# Nanobody mutations against a PemK/MazF family toxin

The target is a bacterial type II toxin-antitoxin system PemK/MazF family toxin.

Target sequence: MIRRGEIRWYEFRPPDKRRPVLVLTRNSVIPYLNDVTIAPITSTVRGVASEVKLTTADGMPQDCAVNFYHLQTVPKKKIGRLLTILSTARMREVGQALCYAMEVEPTYTELRQKLTFCTGVKMLICAAAEYNCIVRNRVRKRRR

Starting nanobody, numbered sequentially along the chain: EVQLVESGGGLVQAGGSLRLSCVASGITISKHLMAWYRQPPGNERDWVATIYDDETSYADSVKGRFTVSRDNAKNTLYLQMNSLEPEDTATYYCWDNKRKIWGQGTLVTVSS

Folding the sequences together gives this model.
């Protein structure tokens, strides 16, 4: 079964060719969806904050980048064979770049300082990245 | 200590076959995503094949000629290479995704 953080082959419609894609949809909902959200991966590396550079150290065929300006929702059945799986650390970088690309900047700095689950200063950046991409953390707001 | 050791490389004529082996120690390969890469002389490493569980994928340049497999009892990854061409000349490496480690490589030379 397809999971978030997997990089898989995907055949785009002509004239495009087969390319790797990164699966982004939450694991908890993938079994119940017909479509999943993916980010295409290209060999063009621009070095900007809205992308994540990947290399053979990530299990990729060559240097490439995940492109968050071309997010797509695609049929789950059309997603092809597994190429590699990104680590948790790399998926945090993915989250940061995605939030940057989508300008998901809530009252994040204030939330980060008021949320003390990372009471050490060294954990502020980790909490900030998680909250930049926590669009589904509405459960905490409902309880209030 | 975790190690990957490749073997089975050598000199072969075009059209020939070789089987490469990668013996793992310190990890259980049946639970890991494993891959083969190759580095042609003077070039960067190129991806060849990936195996995870029962799923495999191949670079277009080797599809139909190369087969990746593993023997979980021997903790060994294999690459069966058929219909070899001079362009397949490279040092072949196995790679473990979970530990991010490489083997030392085994040289394959395909003569015309």
């Amino acid at each position: 079964m397809i999971r978030r953080g997997e990089i898989r082959w995907y055949e785009f419609r002509p004239p495009d060719k087969r390319r790797p894609v990164l699966v982004l949809t939450r694991n908890s909902v993938i079994p119940y969806l017909n479509d999943v959200t993916i980010a295409p991966i290209t060999s063009t590396v621009r070095g900007v904050a809205s992308e994540v550079k990947l290399t053979t150290a990530d299990g990729m065929p060559q240097d490439c980048a995940v492109n968050f300006y071309h997010l797509q929702t695609v049929p789950k059945k059309k997603i092809g064979r597994l190429l590699t799986i990104l680590s948790t650390a790399r998926m945090r970088e993915v989250g940061q770049a995605l939030c940057y690309a989508m300008e998901v900047e809530p009252t994040y700095t204030e939330l980060r300082q008021k949320l003390t689950f990372c009471t050490g200063v060294k954990m502020l950046i980790c909490a900030a990245a998680e909250y930049n991409c926590i669009v589904r953390n509405r459960v905490r707001k409902r309880r209030r | 200590e975790v190690q990957l050791v490749e073997s089975g490389g050598g000199l072969v004529q075009a059209g020939g076959s070789l089987r490469l082996s990668c013996v793992a120690s310190g990890i259980t390969i049946s639970k890991h995503l494993m891959a083969w890469y190759r580095q042609p002389p003077g070039n960067e490493r190129d991806w060849v094949a990936t195996i995870y569980d029962d799923e495999t994928s191949y670079a277009d340049s080797v599809k139909g000629r190369f087969t990746v497999s593993r023997d979980n009892a021997k903790n060994t990854l294999y690459l069966q290479m058929n219909s070899l061409e001079p362009e397949d000349t490279a040092t072949y490496y196995c790679w473990d995704n979970k530990r991010k480690i490489w083997g030392q490589g085994t040289l394959v030379t395909v003569s015309s």

All complexes here are computer models, and every binding outcome is a prediction from them, not a measurement.

## Tyr52Val + Ser57Asp

Q: With the starting nanobody as the reference, how does Tyr52Val + Ser57Asp in CDR2 fare?

A: It ranks far worse. In the reference, Tyr52 rests against the target's Leu82 and Ile85, and Ser57 hydrogen-bonds to the Leu82 backbone. The mutant has no reliable bound arrangement. Valine may be too short, or aspartate a poor backbone partner, but the pair cannot separate these explanations.

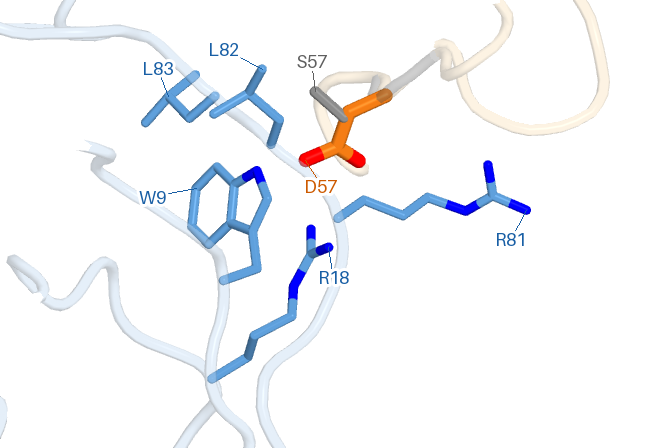
Ser57Asp overlaid on the reference pose near target Arg81, Leu82 and Leu83, with the old side chain gray, the new one orange and target residues blue. In every panel, a dashed line is a polar contact in that particular model; the text counts only contacts that most of the models share.

## Leu33Tyr + Ser57Asn

Q: What follows from Leu33Tyr in CDR1 together with Ser57Asn?

A: The result is a large predicted loss. The nanobody's Leu33 normally nestles against the target's Leu82, Thr84 and Ile85, and the mutant's placement is uncertain. Both replacements are larger and could crowd their sites, though neither can be blamed individually.

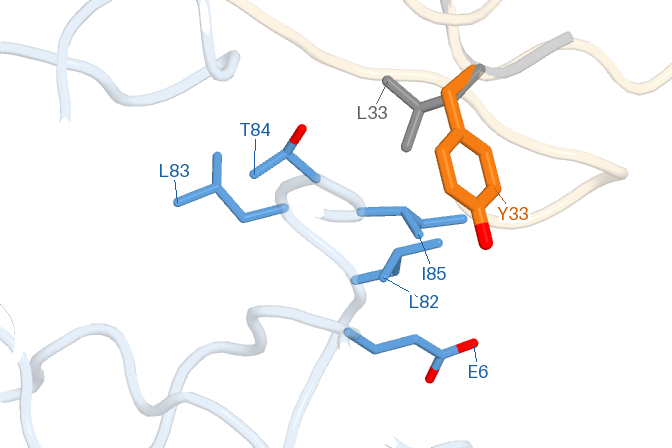
Leu33Tyr overlaid on the reference pose near target Leu82, Thr84 and Ile85.

## Leu33Phe + Asn97Asp

Q: How does Leu33Phe + Asn97Asp, spanning CDR1 and CDR3, compare?

A: It ranks much lower. The reference's Asn97 hydrogen-bonds to target Thr84 and the Ile85 backbone, whereas the mutant finds no dependable fit. Aspartate lacks asparagine's hydrogen-bond donor, and phenylalanine is bulkier than leucine. Either could matter.

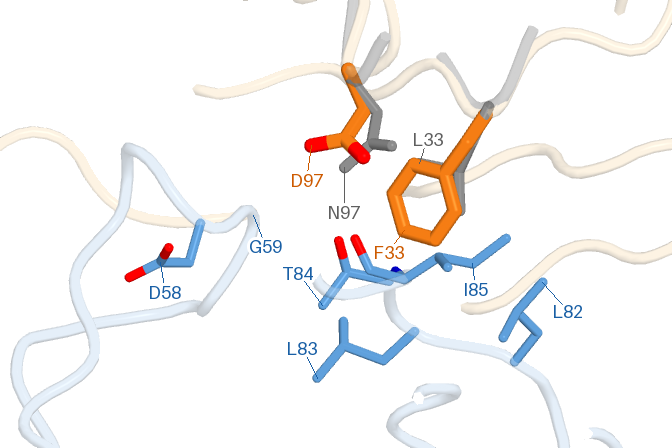
Leu33Phe + Asn97Asp overlaid on the reference pose near target Asp58, Thr84 and Ile85.

## Leu33Phe + Tyr52Arg

Q: What happens with Leu33Phe + Tyr52Arg?

A: This pair is predicted to weaken binding greatly. Both original side chains lean on the target's Leu82 and Ile85, so one hydrophobic patch is altered from two directions. The model cannot place the mutant convincingly, and the responsible mutation is unresolved.

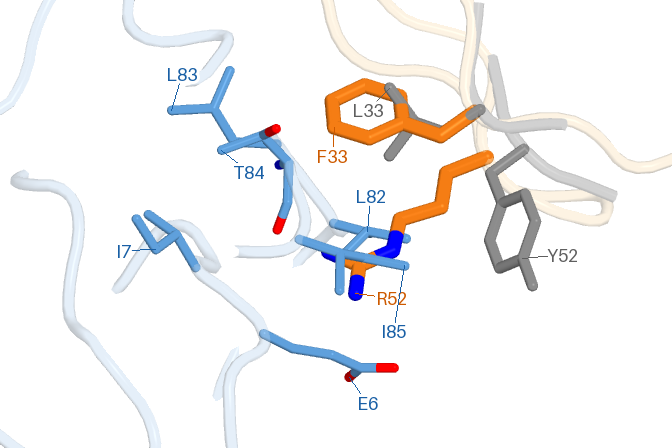
Leu33Phe + Tyr52Arg overlaid on the reference pose near target Glu6, Leu82 and Ile85.

## Leu33Gln

Q: What does Leu33Gln do on its own?

A: It ranks far worse. Glutamine is close to leucine in size, but puts a polar amide where hydrocarbon met the target's Leu82, Thr84 and Ile85. No trustworthy complex emerges, suggesting that this site needs nonpolar character.

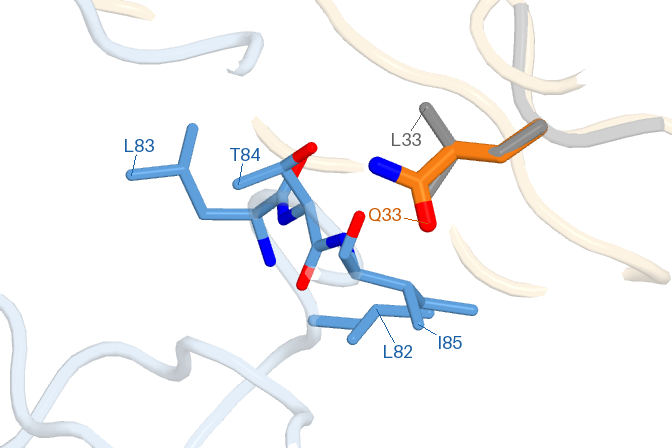
Leu33Gln overlaid on the reference pose near target Leu82, Thr84 and Ile85.

## Ser57Gly

Q: How does the single CDR2 mutation Ser57Gly rank?

A: Far lower than the reference. Glycine removes the hydroxyl available to bond with the target's Leu82 backbone and makes the nanobody's chain more flexible. Either effect could explain why the mutant's orientation is poorly defined.

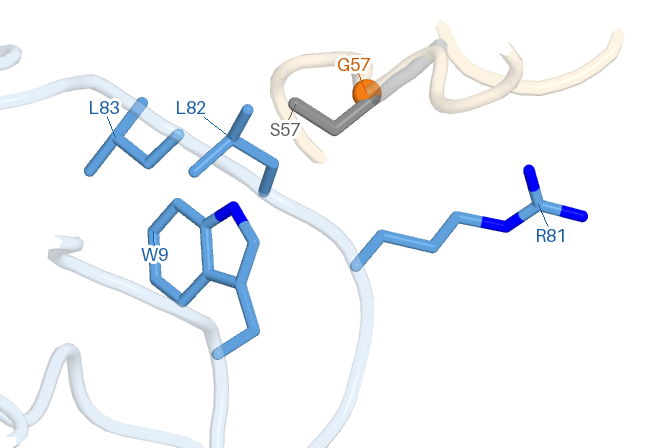
Ser57Gly overlaid on the reference pose near target Arg81, Leu82 and Leu83.

## Leu33Arg + Ser57Tyr

Q: What is the effect of Leu33Arg + Ser57Tyr?

A: A large loss is predicted. Arginine brings charge to the position facing target Leu82 and Ile85, while a bulky ring replaces the serine that bonded to the Leu82 backbone. Both are plausible mismatches, but the modeled complex is too uncertain to distinguish them. The starting nanobody remains the reference.

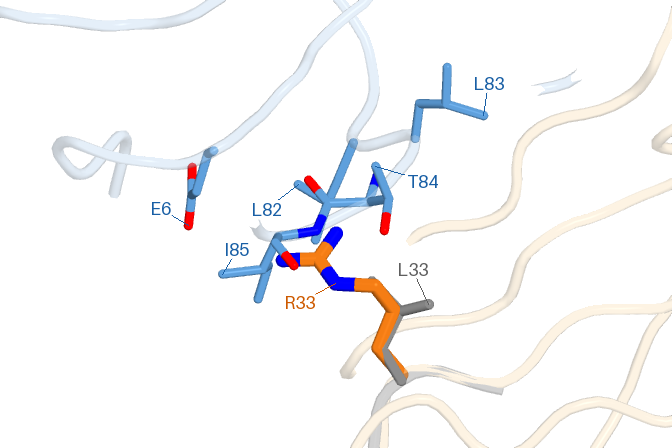
Leu33Arg overlaid on the reference pose near target Leu82, Thr84 and Ile85.

## Lys100Gln

Q: How does Lys100Gln in CDR3 fare?

A: It ranks far better and becomes the reference. Lys100 only grazes the target's Ala57, Asp58 and Ile85, and Gln100 just brushes Ala57, in a helix. These faint contacts do not explain the gain. A neutral side chain may suit the interface rim or the shape of CDR3, but that is conjecture.

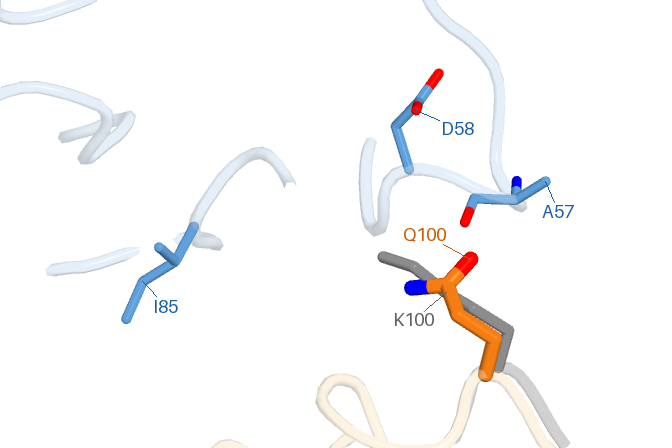
Lys100Gln beside target Ala57, Asp58 and Ile85.

## Thr50Ser

Q: With Gln100 carried forward, what does Thr50Ser in CDR2 do?

A: It is predicted to weaken binding sharply. Thr50 both hydrogen-bonds to the backbone of target Leu83, a strand residue, and presses against that leucine. Serine keeps a hydroxyl, yet the mutant docks unreliably. Threonine's methyl group probably supplies packing or holds the hydroxyl in position.

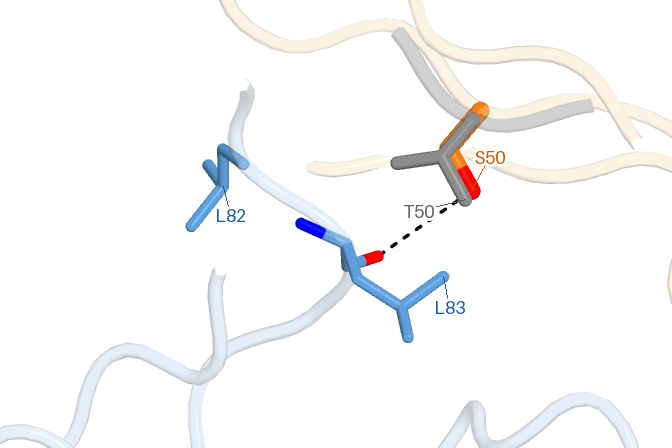
Thr50Ser beside target Leu82 and Leu83.

## Asn97Ser

Q: Where does Asn97Ser in CDR3 rank?

A: It ranks much worse. In the current reference, Asn97 hydrogen-bonds to the backbone of target Ile85. The shorter serine may be unable to span that gap, although the mutant's position is too doubtful to confirm it.

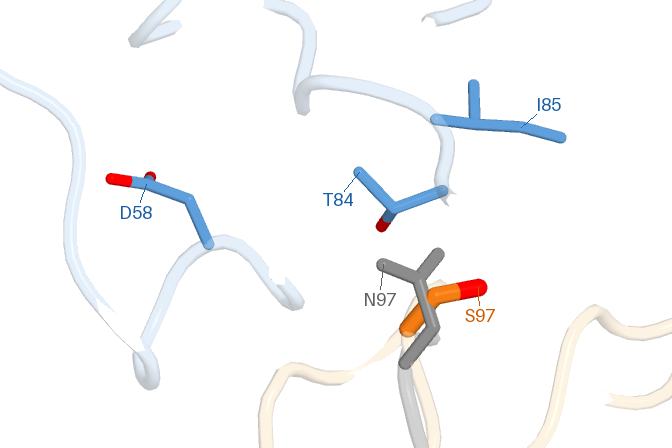
Asn97Ser beside target Asp58, Thr84 and Ile85.

## Leu33Tyr

Q: What does Leu33Tyr do when it is the only change to the reference?

A: It brings a large predicted loss. Leucine's snug contact with target Leu82, Thr84 and Ile85 gives way to an ill-defined complex, so tyrosine alone is enough to do the damage. Together with the glutamine, phenylalanine and arginine mutants, this suggests a site suited to a compact aliphatic side chain.

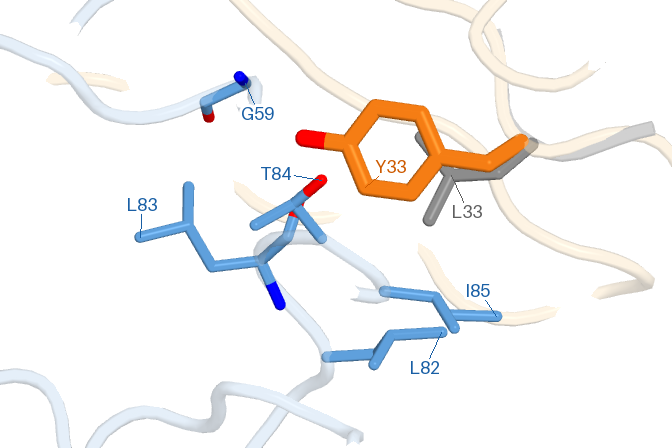
Leu33Tyr overlaid on the reference pose near target Leu82, Thr84 and Ile85.

## Tyr58Asp

Q: How does Tyr58Asp in CDR2 compare?

A: It ranks about the same and is not kept. Tyrosine and aspartate each make only glancing contact with the target's Arg18, so the new negative charge yields no salt bridge. Elsewhere, the nanobody's Tyr37 gains packing against target Met60, without an evident benefit. Position 58 seems peripheral.

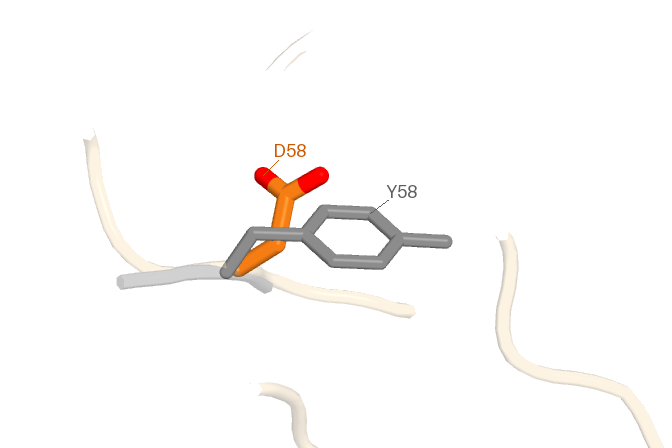
Tyr58Asp, with no target residue near enough to be drawn.

## Thr50Lys

Q: What is the outcome of Thr50Lys?

A: The mutant ranks far lower. A long, positively charged chain replaces the small residue fitted against target Leu83, and no convincing complex results. Lysine probably cannot reproduce threonine's close packing and backbone hydrogen bond.

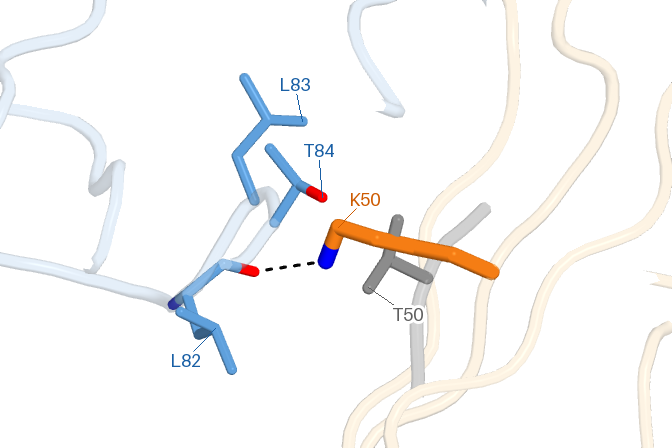
Thr50Lys beside target Leu82, Leu83 and Thr84.

## Thr50Glu

Q: And what about Thr50Glu?

A: This is predicted to weaken binding greatly. Threonine's two contacts with target Leu83 again give way to an uncertain arrangement. Since both charges and the smaller serine all lose, the site likely depends on threonine's particular combination of shape and hydroxyl.

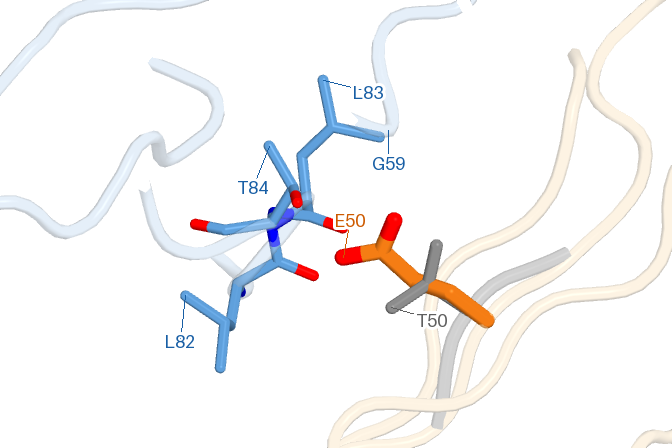
Thr50Glu overlaid on the reference pose near target Leu82, Leu83 and Thr84.

## Tyr52Arg + Arg99Lys

Q: How does Tyr52Arg in CDR2 fare alongside Arg99Lys in CDR3?

A: The pair is a predicted gain and becomes the reference, retaining Gln100. Arg52 preserves tyrosine's packing against target Leu82 and Ile85 and adds a salt bridge to Glu6, though it also approaches the like-charged Arg8. Neither arginine nor lysine at nanobody position 99 holds a lasting target contact.

The salt bridge is a plausible cause, but neither mutation is tested alone. The earlier loss with Leu33Phe + Tyr52Arg may therefore reflect the phenylalanine, although that mutant also lacks Lys99 and Gln100.

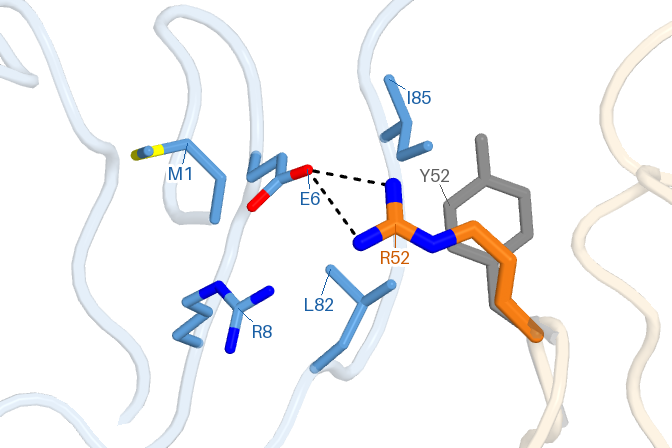
Tyr52Arg beside target Glu6, Arg8, Leu82 and Ile85.

## Thr50Ser + Arg52Gly

Q: What follows from Thr50Ser + Arg52Gly in CDR2?

A: It ranks far worse, leaving the reference unchanged. Glycine has no side chain to reach target Glu6 or cover Leu82 and Ile85, and serine lacks threonine's methyl beside Leu83. The model settles on no credible placement. Thr50Ser already causes a large loss alone, so glycine's share is unknown.

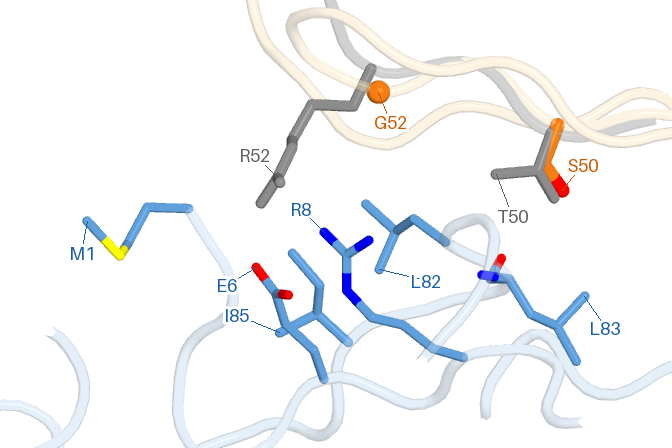
Thr50Ser + Arg52Gly overlaid on the reference pose near target Glu6, Leu82, Leu83 and Ile85.

## Tyr52Arg + Arg99Lys + Lys100Gln

The best design overall carries these three mutations. It ranks far higher than the starting nanobody, and its predicted interface is moderately confident.

Its sequence: EVQLVESGGGLVQAGGSLRLSCVASGITISKHLMAWYRQPPGNERDWVATIRDDETSYADSVKGRFTVSRDNAKNTLYLQMNSLEPEDTATYYCWDNKKQIWGQGTLVTVSS

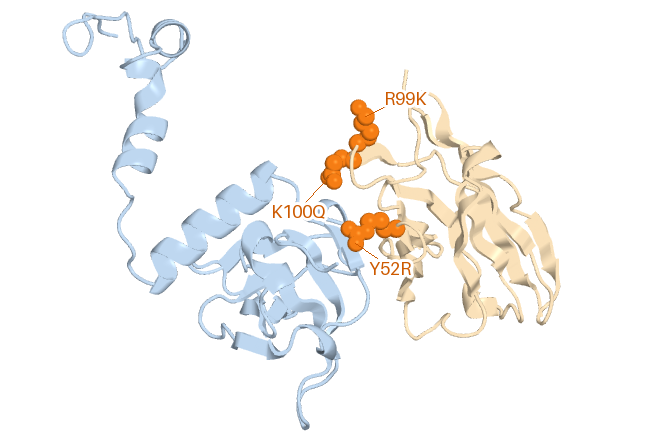
The whole complex, with the target pale blue, the nanobody pale orange and the side chains that differ from the start shown as orange spheres.

## What this target wants from a binder

The predictions favor a close fit along the target's Leu82 to Ile85, combining hydrophobic packing with backbone hydrogen bonds. On the nanobody, that means aliphatic Leu33, small branched Thr50, Ser57 with its hydroxyl and Asn97 with its amide. Position 52 appears to suit a long side chain that covers Leu82 and Ile85, with arginine also reaching Glu6. At the rim, neutral Gln100 is favored over lysine, while position 58 accepts tyrosine or aspartate.

Other modeled contacts are never mutated, so their importance is untested. The nanobody's Tyr37 and Trp95 lie against the target's Thr56 to Met60 stretch, and its Trp47 meets Trp9, Pro61 and Leu83. Its Thr56 backbone bonds to target Arg81, while Glu55 and Asp60 form salt bridges with target Arg8 and Arg18, respectively.

The predictions argue against aromatic or polar replacements at nanobody position 33, charge or a missing methyl at 50, and shorter side chains at 57 or 97. Here even a conservative mutation can bring a large predicted loss.